A tryptophan on one of the target's helices lay at the heart of this binding site, among methionine, phenylalanine and leucine side chains, with strands and loops alongside. The target was a 3-hydroxyacyl-CoA dehydrogenase NAD-binding domain-containing protein from an unclassified Mesorhizobium. All structures and effects on binding here were computed predictions, not measurements.

Target sequence: MRIACIGTGAIGANWVAMFITGTHEVTAWESDAGLAGSSIGRLDRYEPQLRELQMPTVRSRLRLCVSLGEAVAEAELVQENAPEQIDLKRALVREIASLAPLDSIIASSTSGLLPADIASDIPNPGRLLVAHPFFPPHLRDRRHT

Starting binder: SKIEELKEEMDEVEEERKEELGKQAEGFSPKQKKIAKEVAKQLARIWFYNQLMKLLEEEEEEEEQ

Co-folded model of the target and the binder:
């Protein structure tokens, strides 16, 4: 599957790391090039442990792009990890929708913003999927009781 | 071991996230539904990765003290 990861801060780096332990082709874009570099250094730190767990990262599956359009042009899934601010997410999602294939799925890492507000101005707003990366504590607690 | 327990929990997390995302994907094409299932799998793997990092960092701190 061709996947674009947009935003490579703390949350975005985790998405990149897990997608490249699979069979996916991953493009990534971050407007702050310093953040892109530091996120990749974090992957190196835990690579031995991931390899022992049979979850090796495959860096050849990751391509760092120089523009948003390059990152999303052929994406089947676009994972957006912009800051948790409605104006930033709406602007990014609108730009993604204008550049990505019309049938692409846009996954947002939002924890508290409404999907209708994020996708209000794009074609096929139902293509936006809310995918919060952290579990509520009550879901974890069912395993520990 | 604690790591083995986390891997077992990851399977339960995946099934719960598949149910959550399946509700969002009811109007999706078959290809798009497959993508939603992959997102659910990756949410569980991210949860596991975060738990693993916490565990390894705690062990490093204890060894330094």

The binder, 65 residues long, had two helices joined by a loop. Its second helix ran across the target's Leu77, Trp15, Met18 and Tyr46, while its first helix and loop met the target's strand at Leu129 and Val130. Each mutant was made from the current lead, initially this design, and compared with it. All mutations were in the binder.

The first mutant changed Leu21 to Ala in the first helix and Val39 to Ala in the second. Predicted binding was weaker. Position 21 lost its faint contact with the target's Val130, while Ala39 still reached the target's Leu77. Both smaller side chains probably buried less hydrophobic surface.

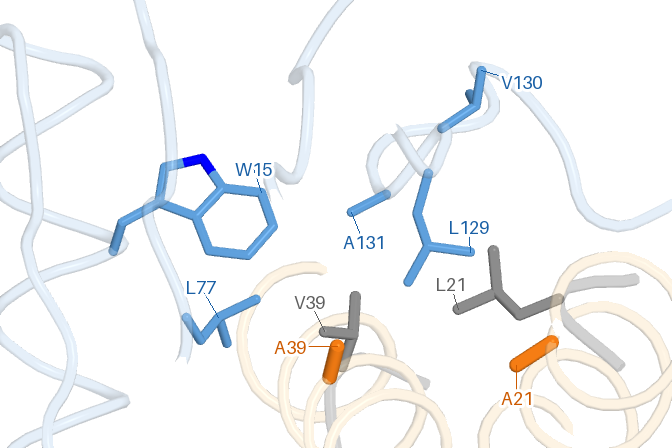
Val39 to Ala and Leu21 to Ala near the target's Leu77 and Val130, with old side chains gray, new ones orange and target residues blue. In every panel, a dashed line is a polar contact in that particular model; the text follows the consensus of the predictions, so the two can differ.

Glu20 to Asp with Phe28 to Tyr was predicted to be neutral. Asp20 only grazed the target. In the loop, Tyr28 kept the packing against the target's Ile105 and Leu129 and traded contact with Arg127 for a hydrogen bond to the Gly126 backbone, apparently an even exchange.

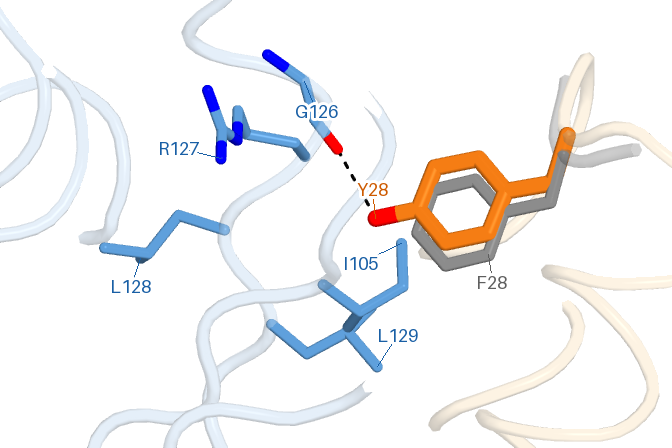
Phe28 to Tyr beside the target's Ile105, Gly126 and Leu129.

With Glu8 to Gln and Glu16 to Asp, predicted binding was unchanged. Position 8 lay off the interface, and Glu16 had only brushed the target's Phe135 and Leu139, so shortening it probably sacrificed little.

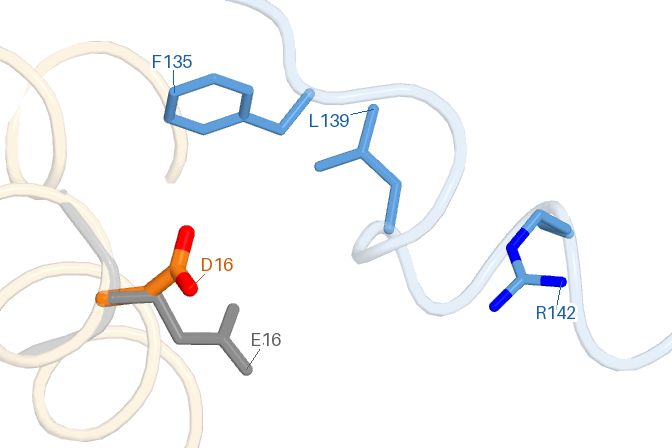
Glu16 to Asp near the target's Phe135 and Leu139.

Lys7 to Arg, Glu9 to Gln and Gln42 to Met together left predicted binding about level. Position 7 remained marginal, and Gln9 reached the target's Leu139. Met42 lay against the target's Trp15, Met18 and Phe19 just as glutamine had, with no evident gain from being more hydrophobic.

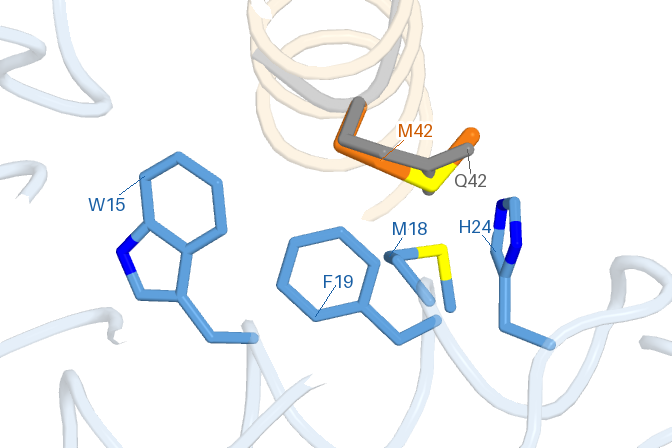
Gln42 to Met against the target's Trp15, Met18 and Phe19.

Pairing Val39 to Ala with Gln51 to Asp reduced predicted binding. Position 51 made no lasting contact in either form, whereas Ala39 now scarcely reached the target's Leu77. Loss of valine's bulk was the likelier cause, though the added charge could have contributed.

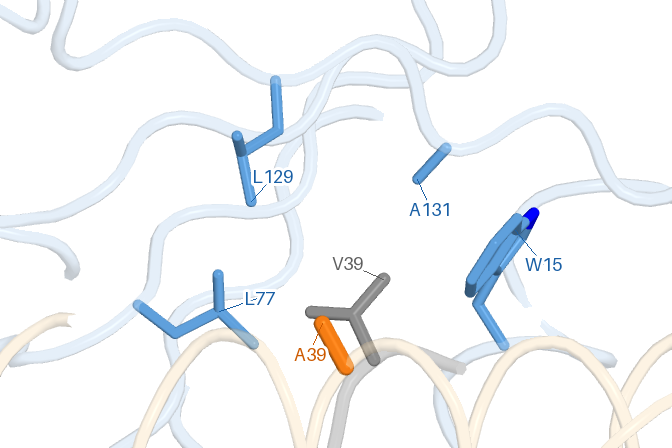
Val39 to Ala near the target's Trp15 and Leu77.

Ala36 to Val plus Asn50 to Trp was computed to be neutral. Val36 stayed at the fringe of the interface. Trp50 gave up asparagine's hydrogen bond to the target's Asn14 and leaned on its Phe134, so new packing may have offset the lost polar contact.

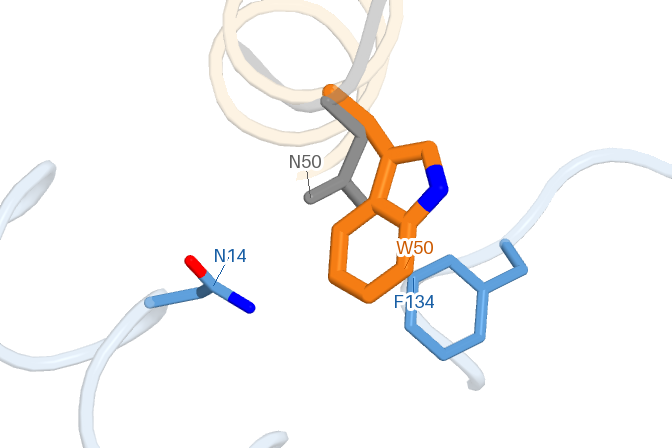
Asn50 to Trp near the target's Asn14 and Phe134.

For Lys23 to Arg with Leu56 to Lys, predicted binding was stronger, and this mutant became the current lead. Position 23 stayed clear of the target. Leu56, far along the second helix, had rested on the target's Tyr46 and Gln49, whereas Lys56 formed a salt bridge with its Glu52. That charge pairing plausibly explained the gain.

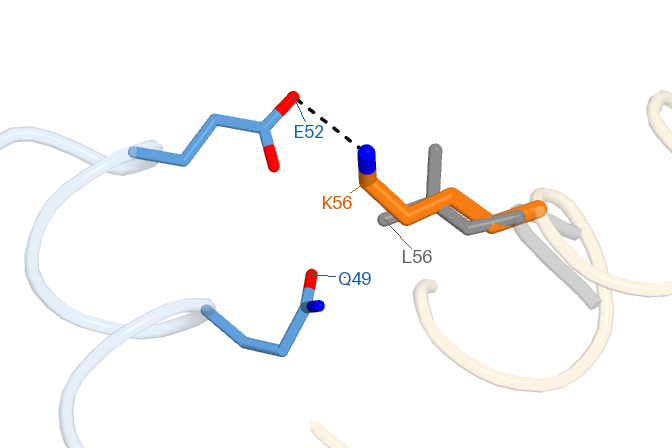
Leu56 to Lys near the target's Gln49 and Glu52, with the old binder laid onto the new pose.

Phe28 to Tyr with Gln32 to His made no real difference to predicted binding. Tyr28 again bonded to the backbone of the target's Gly126. His32 preserved glutamine's hydrogen bond to the target's Asp103 backbone and its packing on Ile105, suggesting that either polar side chain could serve.

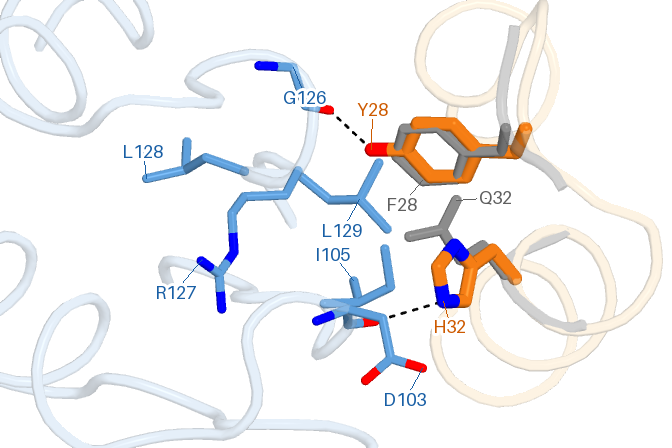
Phe28 to Tyr and Gln32 to His around the target's Asp103, Ile105 and Gly126.

Gln32 to Met with Val39 to Gln was computed to be strongly unfavorable. Met32 still touched the target's Ile105, but its side chain could not hydrogen-bond to Asp103. Gln39 found a hydrogen bond to the target's Gln79, yet placed an amide against Trp15 and Leu77, where shedding water was probably costly. Either mutation could have dominated.

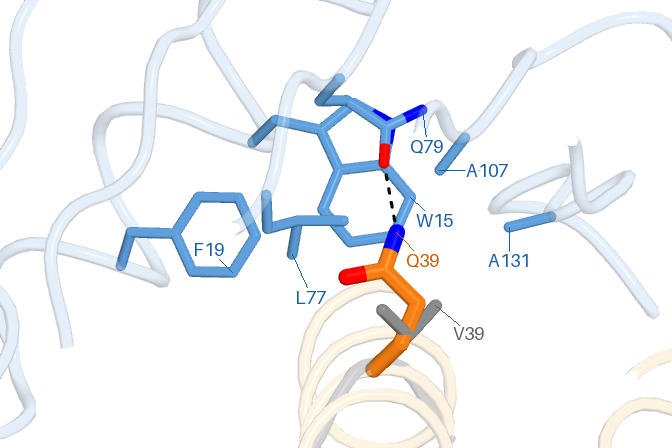
Val39 to Gln among the target's Trp15, Leu77 and Gln79.

After Arg45 to Glu and Ile46 to Val, predicted binding was reduced. Glu45 lay against the target's Met18 and Met55 without arginine's hydrogen bond to Thr21. The shorter Val46 kept the target's Trp15, Met18 and Pro133 but lost Asn14. Both losses may have mattered.

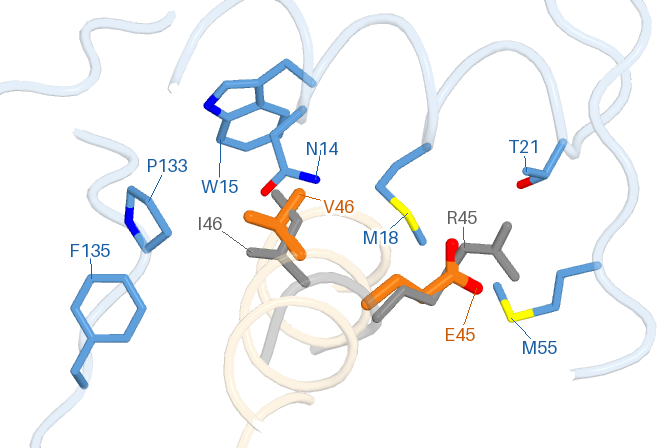
Ile46 to Val and Arg45 to Glu near the target's Asn14, Met18 and Thr21.

Glu20 to Gly with Leu43 to Ser left predicted binding essentially unchanged. Position 20 had little contact to lose, but Ser43 let go of the target's Ala131 and Pro133, retaining only Trp15. New hydrogen bonds from the binder's Arg17 to the target's Pro133 and Phe135 backbone may have compensated.

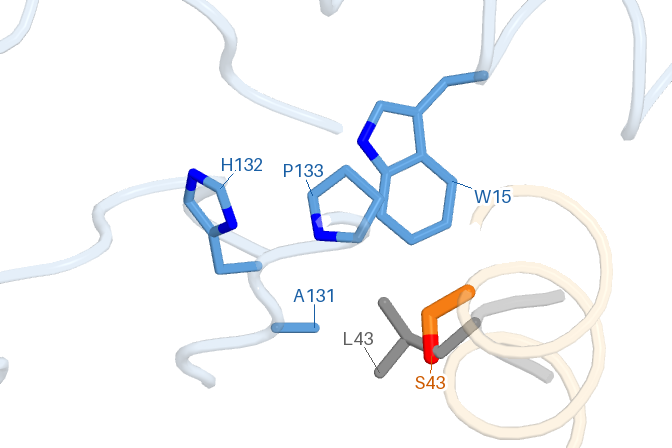
Leu43 to Ser near the target's Trp15, Ala131 and Pro133.

The combination of Gln24 to Trp, Ile35 to Val and Lys56 to Glu was predicted to be deleterious. Trp24 lost the hydrogen bond to the target's Val130 backbone, and Val35 no longer reached its Glu76. Glu56 broke the salt bridge, putting like charge near the target's Glu52. The individual costs could not be separated.

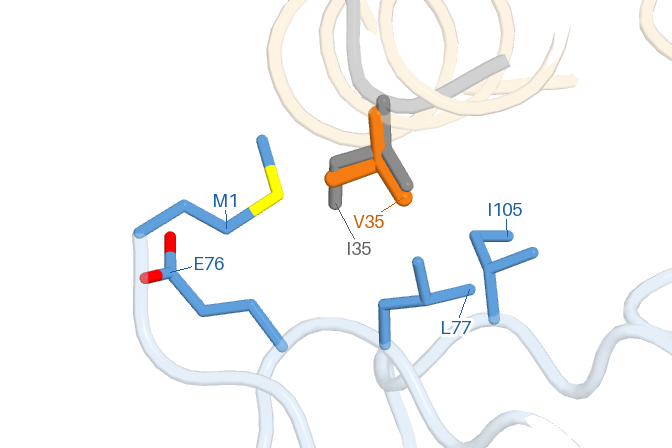
Ile35 to Val beside the target's Met1, Glu76, Leu77 and Ile105.

Gln24 to Asn with Tyr49 to Leu gave weaker predicted binding. Asn24 kept an amide but seemed too short to bond to the target's Val130 backbone. Leu49 held the target's Tyr46 and Leu50 while losing Met18 and Gln49, covering less of this helical surface than the ring had.

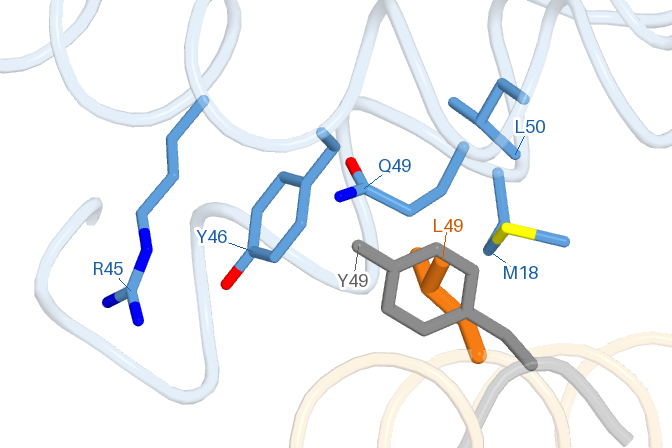
Tyr49 to Leu near the target's Met18, Tyr46 and Leu50.

Gln42 to Asn with Tyr49 to Trp improved predicted binding, and both mutations entered the current lead. Asn42 stayed on the target's Phe19 and exchanged Trp15 for Met18. Trp49 retained tyrosine's packing on the target's Met18, Tyr46 and Leu50, extended to Asn14, Ala17 and Leu53, and hydrogen-bonded to Gln49. The broad indole ring was the likelier source of the gain, though it was not tested alone.

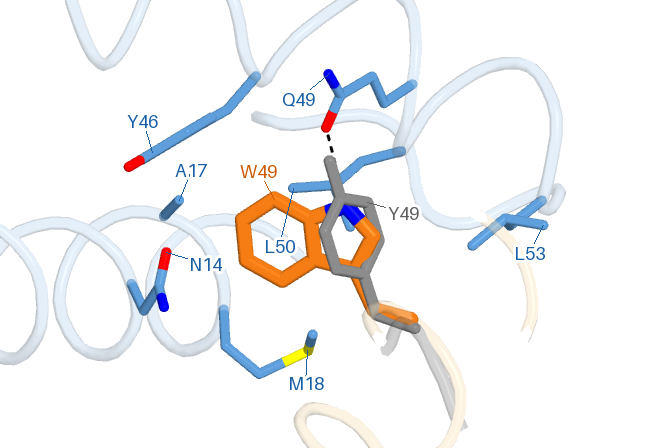
Tyr49 to Trp among the target's Ala17, Met18, Tyr46, Gln49 and Leu53.

Arg17 to His, Asn42 to Asp and Leu43 to Met were jointly computed to be unfavorable. His17 touched the target's Pro136 but lost arginine's hydrogen bond to the His132 backbone. Asp42 bonded to the target's His24, while the binder's Glu38 lost that partner, suggesting competition between the carboxylates. Met43 swapped the target's Pro133 for His132.

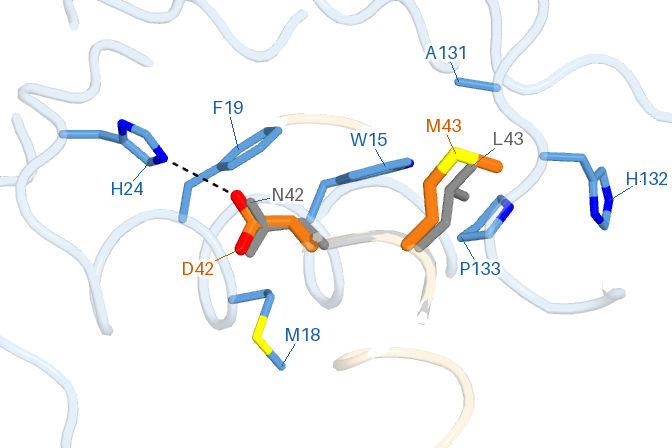
Leu43 to Met and Asn42 to Asp near the target's Trp15, His24 and His132.

Phe28 to Met with Leu43 to Met was predicted to be neutral. Met28 covered the target's Ile105, Arg127 and Leu129 as phenylalanine had, so a ring seemed unnecessary. Met43 kept the target's Trp15 and Ala131, and its tolerance here suggested that position 17 or 42 had caused the preceding decline.

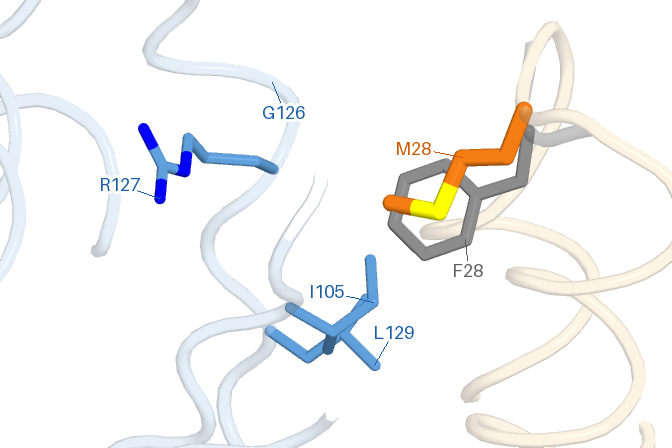
Phe28 to Met against the target's Ile105, Arg127 and Leu129.

With Glu38 to Asp and Val39 to Ala, predicted binding was much weaker. Asp38 kept the hydrogen bond to the target's His24 but no longer packed against it, and Ala39 lost the target's Leu77 entirely. Shortening adjacent side chains probably left this stretch of helix poorly seated.

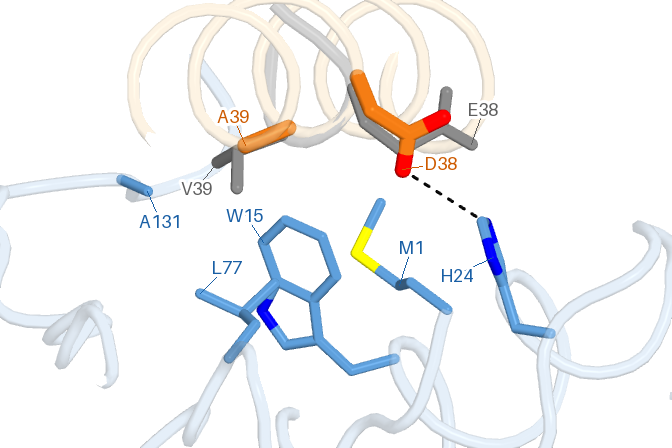
Glu38 to Asp and Val39 to Ala near the target's His24 and Leu77.

Leu21 to Met, Leu52 to Met and Glu63 to Ala were together predicted to be beneficial, giving a new current lead. Met21 settled onto the target's Ala131, which leucine had only skimmed, perhaps helped by its longer, flexible chain. Met52 kept leucine's contact with the target's Leu53, and position 63 remained off the interface. The binder's Arg17 also gained a hydrogen bond to the target's Pro133 backbone.

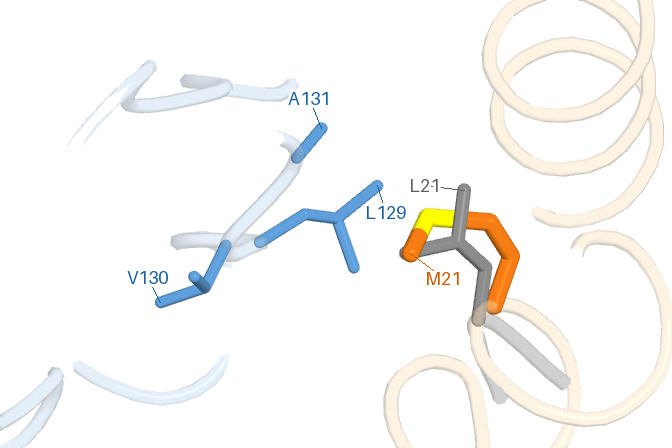
Leu21 to Met beside the target's Leu129, Val130 and Ala131.

That mutant was the best overall, with a confidently modelled interface and far stronger predicted binding than the start. It carried Met21, Arg23, Asn42, Trp49, Met52, Lys56 and Ala63.

Final binder: SKIEELKEEMDEVEEERKEEMGRQAEGFSPKQKKIAKEVAKNLARIWFWNQMMKLKEEEEEEAEQ

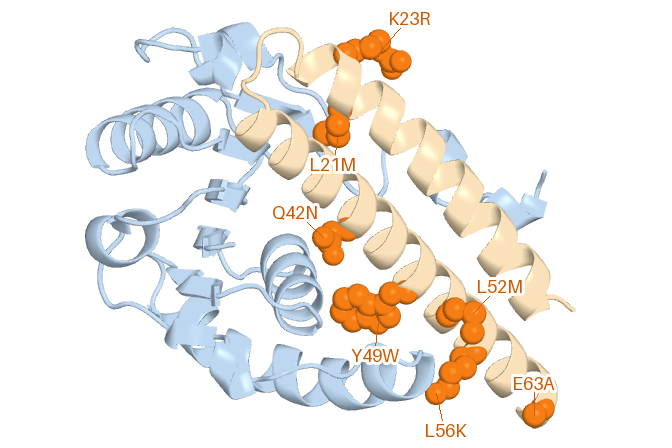
The whole final complex, with the target pale blue, the binder pale orange and the side chains that differ from the start as orange spheres.

Because mutations always came in groups, the preferences of single positions remained inferences. The predictions favored a hydrophobic face on the binder's second helix: Ile35 and Val39 against the target's Leu77, Ile46 against its Trp15 and Met18, and a large aromatic at 49, preferably tryptophan, between its Met18 and Tyr46. On the first helix, they favored methionine at 21 against the target's Ala131.

Around that core, the predictions favored polar side chains with enough reach. The binder's Arg17, Gln24 and Gln32 (or histidine) bonded to the target's backbone at His132, Val130 and Asp103, respectively. The binder's Glu38 met the target's His24, Arg45 met its Thr21, and Lys56 paired with its Glu52. Positions 28, 43 and 50 tolerated varied side chains. The mutations to avoid, judging by the company of weaker predicted binding, were alanine or glutamine at 39, replacement of Gln24 or Arg17, methionine at 32, smaller residues at 21, 35, 38, 46 or 49, and negative charge at 42, 45 or 56.